Side-chain replacements in a minibinder against a formylmethanofuran dehydrogenase subunit E domain

The binder covered a surface formed by several loops and neighboring helices of a formylmethanofuran dehydrogenase subunit E domain-containing protein from unclassified Bacteroidales. This surface combined basic side chains with aromatic and aliphatic patches. All structures and outcomes described here were computed, and none was measured experimentally.

Target sequence: MMVRNGVLSSFLLPETLYAEDVRAMMPSTIERYGIEEWRAIVMTNEIHGHLGIYSTLGAKMGLYALSLLDGEGEPDIESYAGTCPPISCLNDGLQISTGATLGHGLITVLDVAEKRVEAKMTRGGQSLRIALKSEYQQQIRDDIRHGVEQYGHTAPYWTYVRGLAIKYWAEWDRNKIFVVK

Starting binder, 72 residues: MPDVFTLQDFLDSLPLDELREIAKSDPAAQEILAEIEALAAAGEPTISPEADERISRKLRPYYRAGLFPPPP

Predicted complex (target, then binder):
């Protein structure tokens, strides 16, 4: 259980402060995945500066890892997502969902030849390597290519990409989309 | 089926229409666009870490200025 010791007395903000498309799926998404995931994704994307696919997945991955690791508190994280967008956006979600921030000295982004949606999490002497399942990575690829084919790299395409982030937030269960290696 | 971020994934993530518009009058943007087009023409399965970082660094001033939509 996470002890809130920050500046907000409650994380659930008034509905009018959420964007329309996010507000529309808020009740069902909180019911389905819980308030802790809602908080993590909202805070991740506010720090990230936009609602992103990989930042959202990073928050889901971090919470999944915490559910598997014994003990309490922040894990150590080694990330395979690199430092260049879009994959590196995973790192924001990882940090915010787990509290394993760069400022705490708890996340390292590995220098890898081939970046991927994957991280190694360590807590209490236990280590797990967690990655997005191949079929979900392929789904992102297919959805993005569909958008490029339908819209090109135009303003409607970027609206469509935001819609993908909302879809994955609402529909992808953190307990089902990742594989432990 | 690879879990690896491919060259096509990289290209699909870029704000190409915005970059093309800016490149009409911005020589630095013209050079970035030429570099991206050369990568696409070379057709390697992935982008090297060096090219990924170089292009990201060159695009950063445009993101900072609010001229590009955010990455996916």
């Amino acid at each position: 259980m996470m002890v809130r010791n920050g500046v907000l007395s409650s994380f659930l903000l008034p509905e009018t402060l959420y964007a329309e498309d996010v507000r529309a799926m808020m009740p069902s998404t909180i019911e389905r995945y819980g308030i802790e995931e809602w908080r993590a994704i909202v805070m991740t994307n506010e720090i990230h500066g936009h609602l992103g696919i990989y930042s959202t997945l990073g928050a889901k991955m971090g919470l999944y890892a915490l559910s598997l690791l014994d003990g309490e508190g922040e894990p150590d994280i080694e990330s395979y997502a690199g430092t260049c967008p879009p994959i590196s956006c995973l790192n924001d979600g990882l940090q915010i969902s787990t509290g394993a921030t760069l400022g705490h000295g708890l996340i390292t982004v590995l220098d890898v030849a081939e970046k991927r949606v994957e991280a190694k999490m360590t807590r209490g002497g236990q280590s797990l390597r967690i990655a997005l399942k191949s079929e979900y990575q392929q789904q992102i690829r297919d959805d993005i290519r569909h958008g490029v084919e339908q819209y090109g790299h135009t303003a409607p395409y970027w609206t469509y990409v935001r819609g993908l982030a909302i879809k994955y937030w609402a529909e992808w269960d953190r307990n089902k989309i990742f594989v432990v290696k | 089926m690879p879990d690896v971020f491919t060259l096509q994934d990289f290209l699909d993530s870029l704000p190409l229409d915005e970059l093309r518009e800016i490149a009409k009058s911005d020589p630095a943007a013209q050079e970035i666009l030429a570099e991206i087009e050369a990568l696409a023409a070379a057709g390697e399965p992935t982008i090297s870490p060096e090219a990924d970082e170089r292009i990201s660094r060159k695009l950063r001033p445009y993101y900072r200025a609010g001229l590009f939509p955010p990455p996916p």

The binder's N-terminal loop and first helix lay against target Lys115, Arg141 and Arg145. Its second helix began beside target His153, its fourth helix faced target Cys84, and its proline-rich tail reached target His50, Pro86 and Trp158. Each variant was made from, and compared with, the parent sequence, meaning the best design up to that point. All replacements were in the binder.

The first variant combined Phe5→Lys and Asp9→Glu. Phe5, in the N-terminal loop, had rested against target Pro86, Ile87 and Lys115, while Asp9 in the first helix formed a salt bridge with target Arg141. Predicted affinity was far lower, and no reliable binding arrangement emerged. Placing a positive charge in a largely nonpolar site beside a lysine was a plausible cause, although the longer acid could also have contributed.

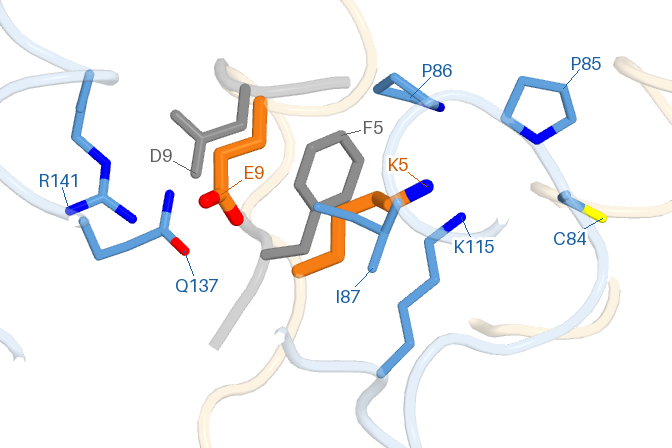
Phe5→Lys and Asp9→Glu laid onto the earlier design's pose near target Pro86, Ile87, Lys115 and Arg141, with old side chains gray, new ones orange and target residues blue. Each close-up shows one of several predicted models, with close polar atoms joined by dashes; the description keeps to bonds found in a majority of the models.

Pro15→Tyr altered the loop between the first two helices, where the proline only grazed target Trp158. The variant ranked about the same and was not kept. The tyrosine met target Tyr157, while binder Pro72 lost its contact with Trp158, so gains and losses may have canceled.

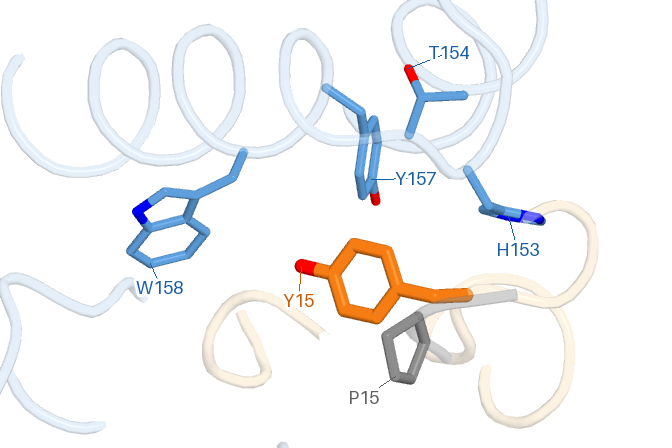
Pro15→Tyr with target His153, Thr154, Tyr157 and Trp158.

Asp17→Glu and Glu18→Phe were introduced together in the second helix. Asp17 had leaned on target His153, and Glu18 had only marginal contact with target His153 and Trp158. This variant was a better predicted binder and became the parent sequence. Glu17 reached target Thr154 as well as His153, Phe18 settled against target Ala155, and binder Asp12 gained a hydrogen bond to His153. Fuller coverage of this edge of the site probably helped, but the credit could not be divided between the replacements.

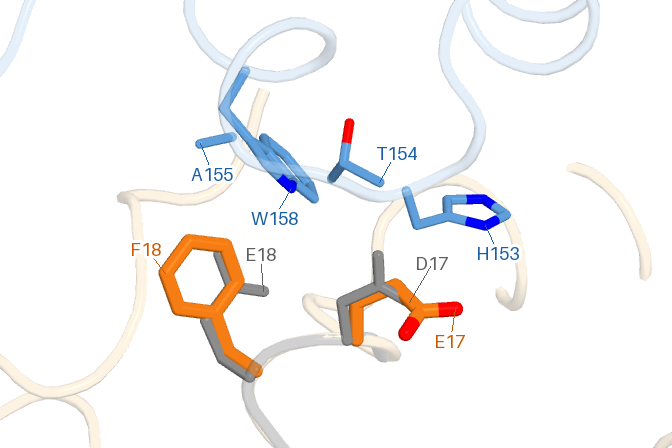
Asp17→Glu and Glu18→Phe with target His153, Thr154, Ala155 and Trp158.

Asp52→Lys reversed a charge in the fourth helix, where the aspartate touched target Cys84 and formed a salt bridge with target Lys115. The variant ranked far worse, and its placement on the target was uncertain. An attractive ion pair had presumably given way to repulsion between lysines.

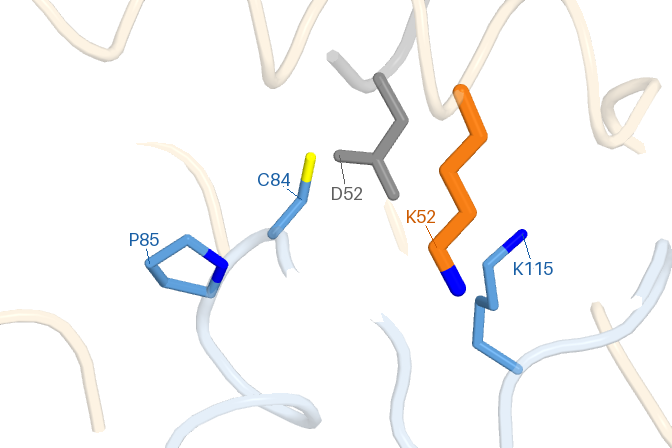
Asp52→Lys with target Cys84, Pro85 and Lys115.

Asp52→Glu lengthened the same side chain while retaining the charge that paired with target Lys115. Predicted affinity was lower. Glu52 kept both the salt bridge and the Cys84 contact, although binder Asp12 lost its hydrogen bond to target His153. Charge alone therefore seemed insufficient, and the shorter, less flexible aspartate may have suited the spacing better.

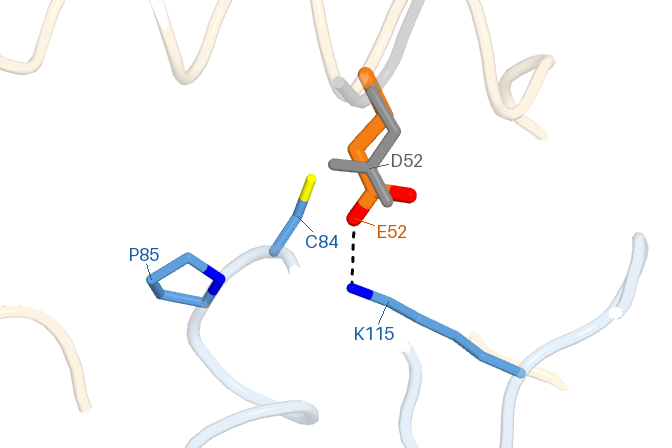
Asp52→Glu with target Cys84, Pro85 and Lys115.

Asp12→Met changed a first-helix residue that lay against target Ile144 and Val148, formed a salt bridge with Arg145, and hydrogen-bonded to His153 and, through its backbone, Tyr157. The result was a poorer predicted binder. Methionine retained the nonpolar contacts and made a backbone hydrogen bond to His153, but the salt bridge and the Tyr157 bond were gone. The site appeared to favor a carboxylate despite its partly hydrophobic lining.

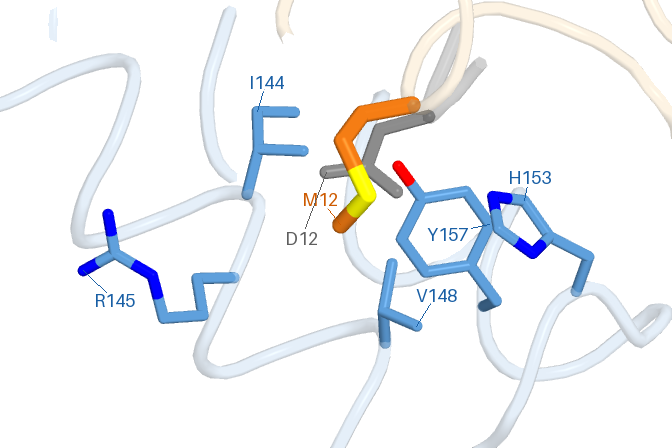
Asp12→Met with target Ile144, Arg145, Val148, His153 and Tyr157.

Pro15→Phe returned to the loop proline at the fringe of target Trp158. This variant ranked far worse. The phenylalanine contacted target His153 and Trp158, while binder Asp12 lost its contacts with target Ile144 and Val148 and its hydrogen bond to His153. The ring may have displaced Asp12, but bulk alone did not explain the result, since tyrosine had been tolerated here in the earlier parent sequence.

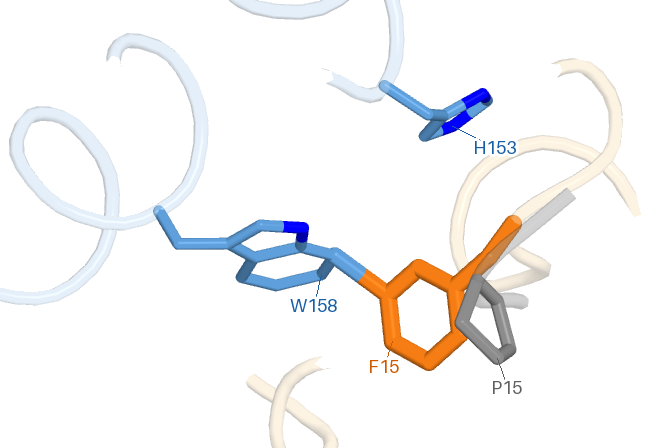
Pro15→Phe with target His153 and Trp158.

Thr46→Val exchanged a hydroxyl for a methyl group at a loop position with no persistent target contact. Predicted affinity was essentially unchanged, and the threonine was retained. Valine only brushed target Ala113 and Glu114, and contacts gained and lost elsewhere brought no net benefit.

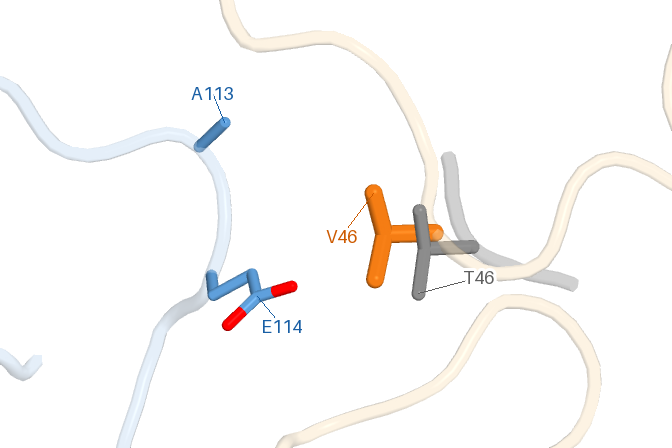
Thr46→Val with target Ala113 and Glu114.

The next variant paired Asp12→Arg with Pro72→Gln. Asp12 had been the partner of target Arg145, while the C-terminal Pro72 sat against target Pro86, Trp158 and Val161 and shared a backbone hydrogen bond with target Ile53. It was a far poorer predicted binder, with no dependable model of the complex. Either a positive charge facing Arg145 or a polar amide in a hydrophobic pocket could have been responsible.

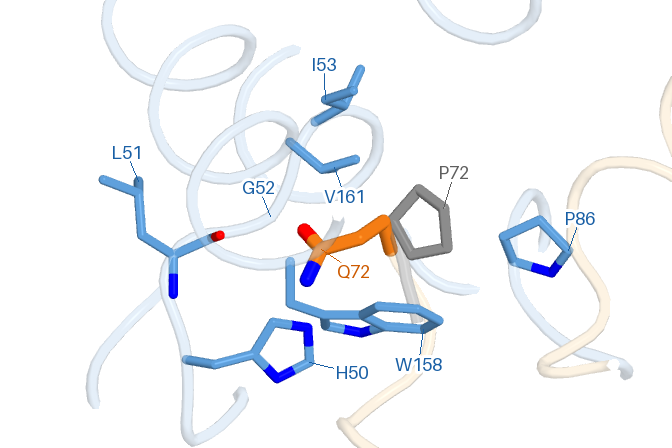
Pro72→Gln with target His50, Ile53, Pro86, Trp158 and Val161.

Pro72→Asn, made alone, put a small amide in place of the ring that occupied this pocket. The variant ranked worse. Asn72 kept only the contact with target Val161, losing Pro86, Trp158 and the backbone bond to Ile53. A polar side chain was probably a poor match for these nonpolar surroundings.

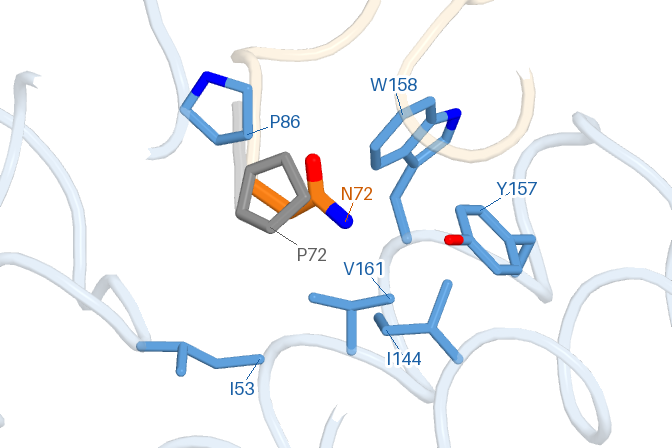
Pro72→Asn with target Ile53, Pro86, Trp158 and Val161.

Phe18→Lys replaced the second-helix ring that rested on target Ala155 with a flexible, charged chain. Predicted affinity was lower. The lysine found no lasting partner on the target, and binder Asp12 lost its hydrogen bond to target His153. This suggested that nonpolar contact at position 18 was useful, though it did not isolate the earlier effect of Glu18→Phe.

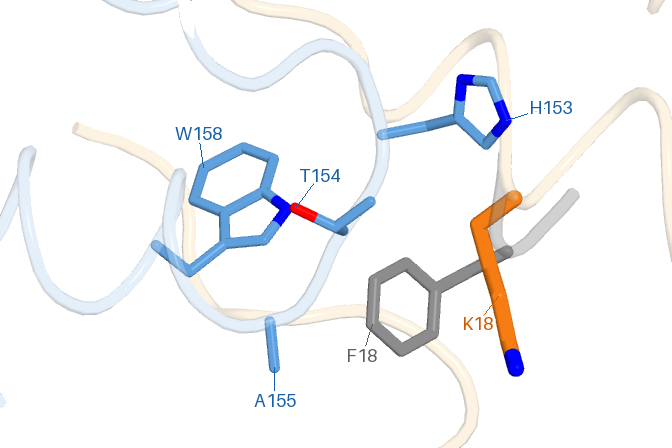
Phe18→Lys with target His153, Thr154, Ala155 and Trp158.

Leu11→Ala shortened a first-helix residue that made only glancing contact with target His153. The variant was a poorer predicted binder. Alanine made the same marginal contact and nothing else changed at the interface, so the contacts offered no explanation. The leucine may have supported the binder's own fold.

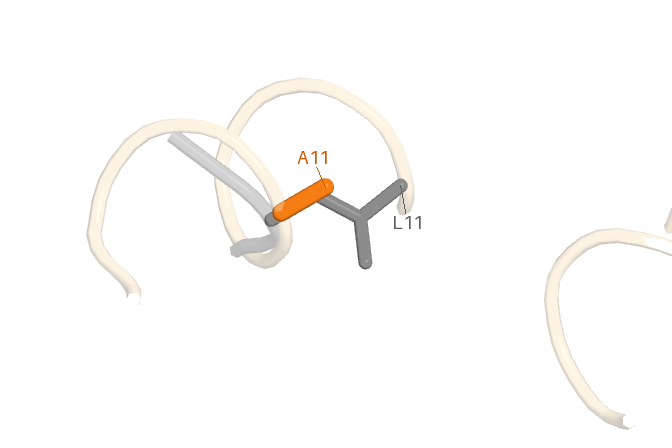
Leu11→Ala, with no target residue close enough to be drawn.

Pro72→Phe placed an aromatic ring at the C-terminus, where proline contacted target Pro86, Trp158 and Val161. This variant ranked better and became the parent sequence. Phe72 preserved those contacts and the backbone bond to target Ile53, and additionally reached target Tyr54, Ile144 and Tyr157. The pocket seemingly had hydrophobic space that proline left unfilled, an interpretation consistent with the result for asparagine.

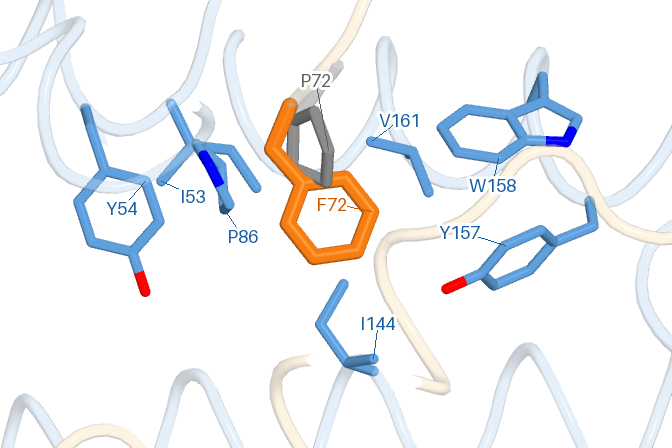
Pro72→Phe with target Ile53, Tyr54, Pro86, Ile144, Tyr157, Trp158 and Val161.

Pro15→Met was then combined with Asp52→Phe. Pro15 had lain at the margin of target Trp158, and Asp52 had contacted target Cys84 and paired with Lys115. Predicted affinity was far lower, and the binder could not be placed with confidence. Loss of the salt bridge was a likely contributor, in line with the other replacements of Asp52, but an effect of Met15 could not be excluded.

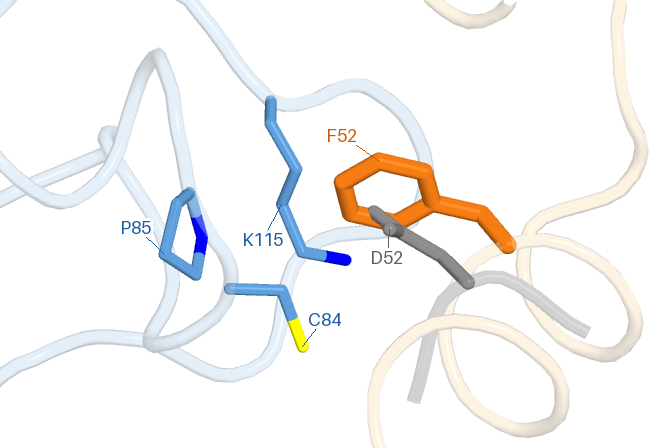
Asp52→Phe with target Cys84, Pro85 and Lys115.

Thr46→Asn introduced an amide at the loop position that lacked a stable target partner. The variant ranked level with the parent sequence and was not carried forward. Asparagine only skimmed target Glu114. As with valine, the side chain was probably too peripheral to matter.

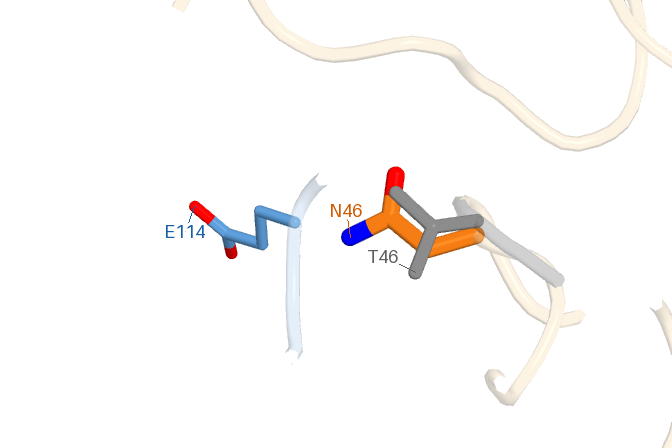
Thr46→Asn with target Glu114.

Val4→Tyr and Glu17→Arg were made together. Val4, in the N-terminal loop, had touched target Glu114 and hydrogen-bonded through its backbone to target Arg141, while Glu17 lay against target His153 and Thr154. The pair gave a poorer predicted binder. Tyr4 added nothing to the valine's contacts, and Arg17 no longer reached Thr154. Binder Asp3 also lost its hydrogen bond to target Ser134, and binder Asp12 lost close contact with target Ile144 and Arg145. The interface may have loosened, but neither replacement could be singled out.

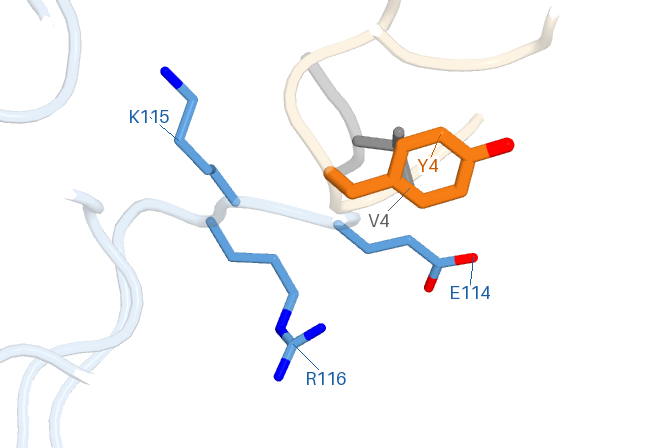
Val4→Tyr with target Glu114, Lys115 and Arg116.

Ser56→His enlarged a fourth-helix residue that had contacted only target Cys84. Predicted affinity was higher, and the replacement was kept. His56 lay against both Cys84 and Pro85 of the target and formed a hydrogen bond with the Pro85 backbone, while binder Asp12 regained its bond to target His153. The imidazole probably suited this loop because it offered both a flat contact surface and a hydrogen-bond donor with more reach than serine.

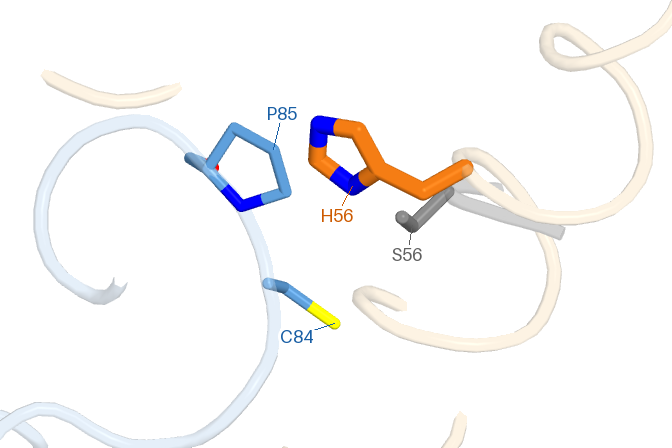
Ser56→His with target Cys84 and Pro85.

That variant was the best design overall. It carried Asp17→Glu, Glu18→Phe, Pro72→Phe and Ser56→His, ranked far better than the starting binder, and had a confidently predicted interface.

Final binder: MPDVFTLQDFLDSLPLEFLREIAKSDPAAQEILAEIEALAAAGEPTISPEADERIHRKLRPYYRAGLFPPPF

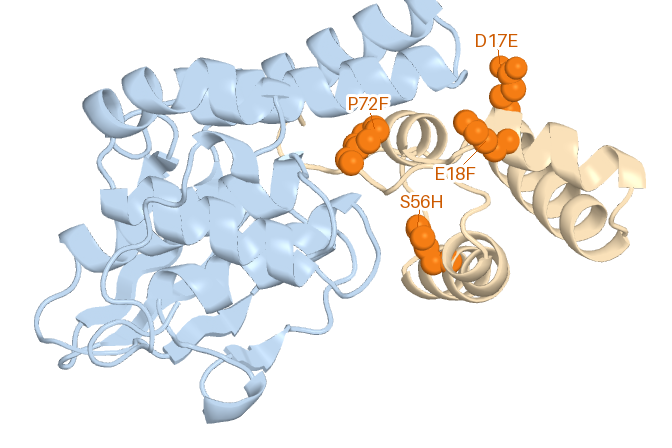
The final complex, with the target pale blue, the binder pale orange and side chains that differ from the start as orange spheres.

Taken together, the predictions favored short acidic side chains opposite the target's basic residues, particularly binder Asp52 against target Lys115 and binder Asp12 against target Arg145. They favored an aromatic ring at binder position 72, in the pocket lined by target Tyr54, Pro86, Ile144, Tyr157, Trp158 and Val161, and a hydrogen-bonding ring at position 56 beside target Cys84 and Pro85. Along target residues 153 to 155, the preferred binder combination was Glu17 with Phe18. Binder Phe5 against target Pro86 and Ile87, and binder Asp9 against target Arg141, also appeared worth preserving, although they were only replaced together.

The predictions argued against removing or reversing the charge at binder positions 12 and 52, lengthening Asp52, placing a polar amide at position 72 or lysine at position 18, and trimming Leu11. Position 46 was indifferent to the replacements tried, while larger side chains at position 15 brought no gain and sometimes accompanied a large loss. Added bulk was favored where it extended existing contacts while leaving the salt bridges in place.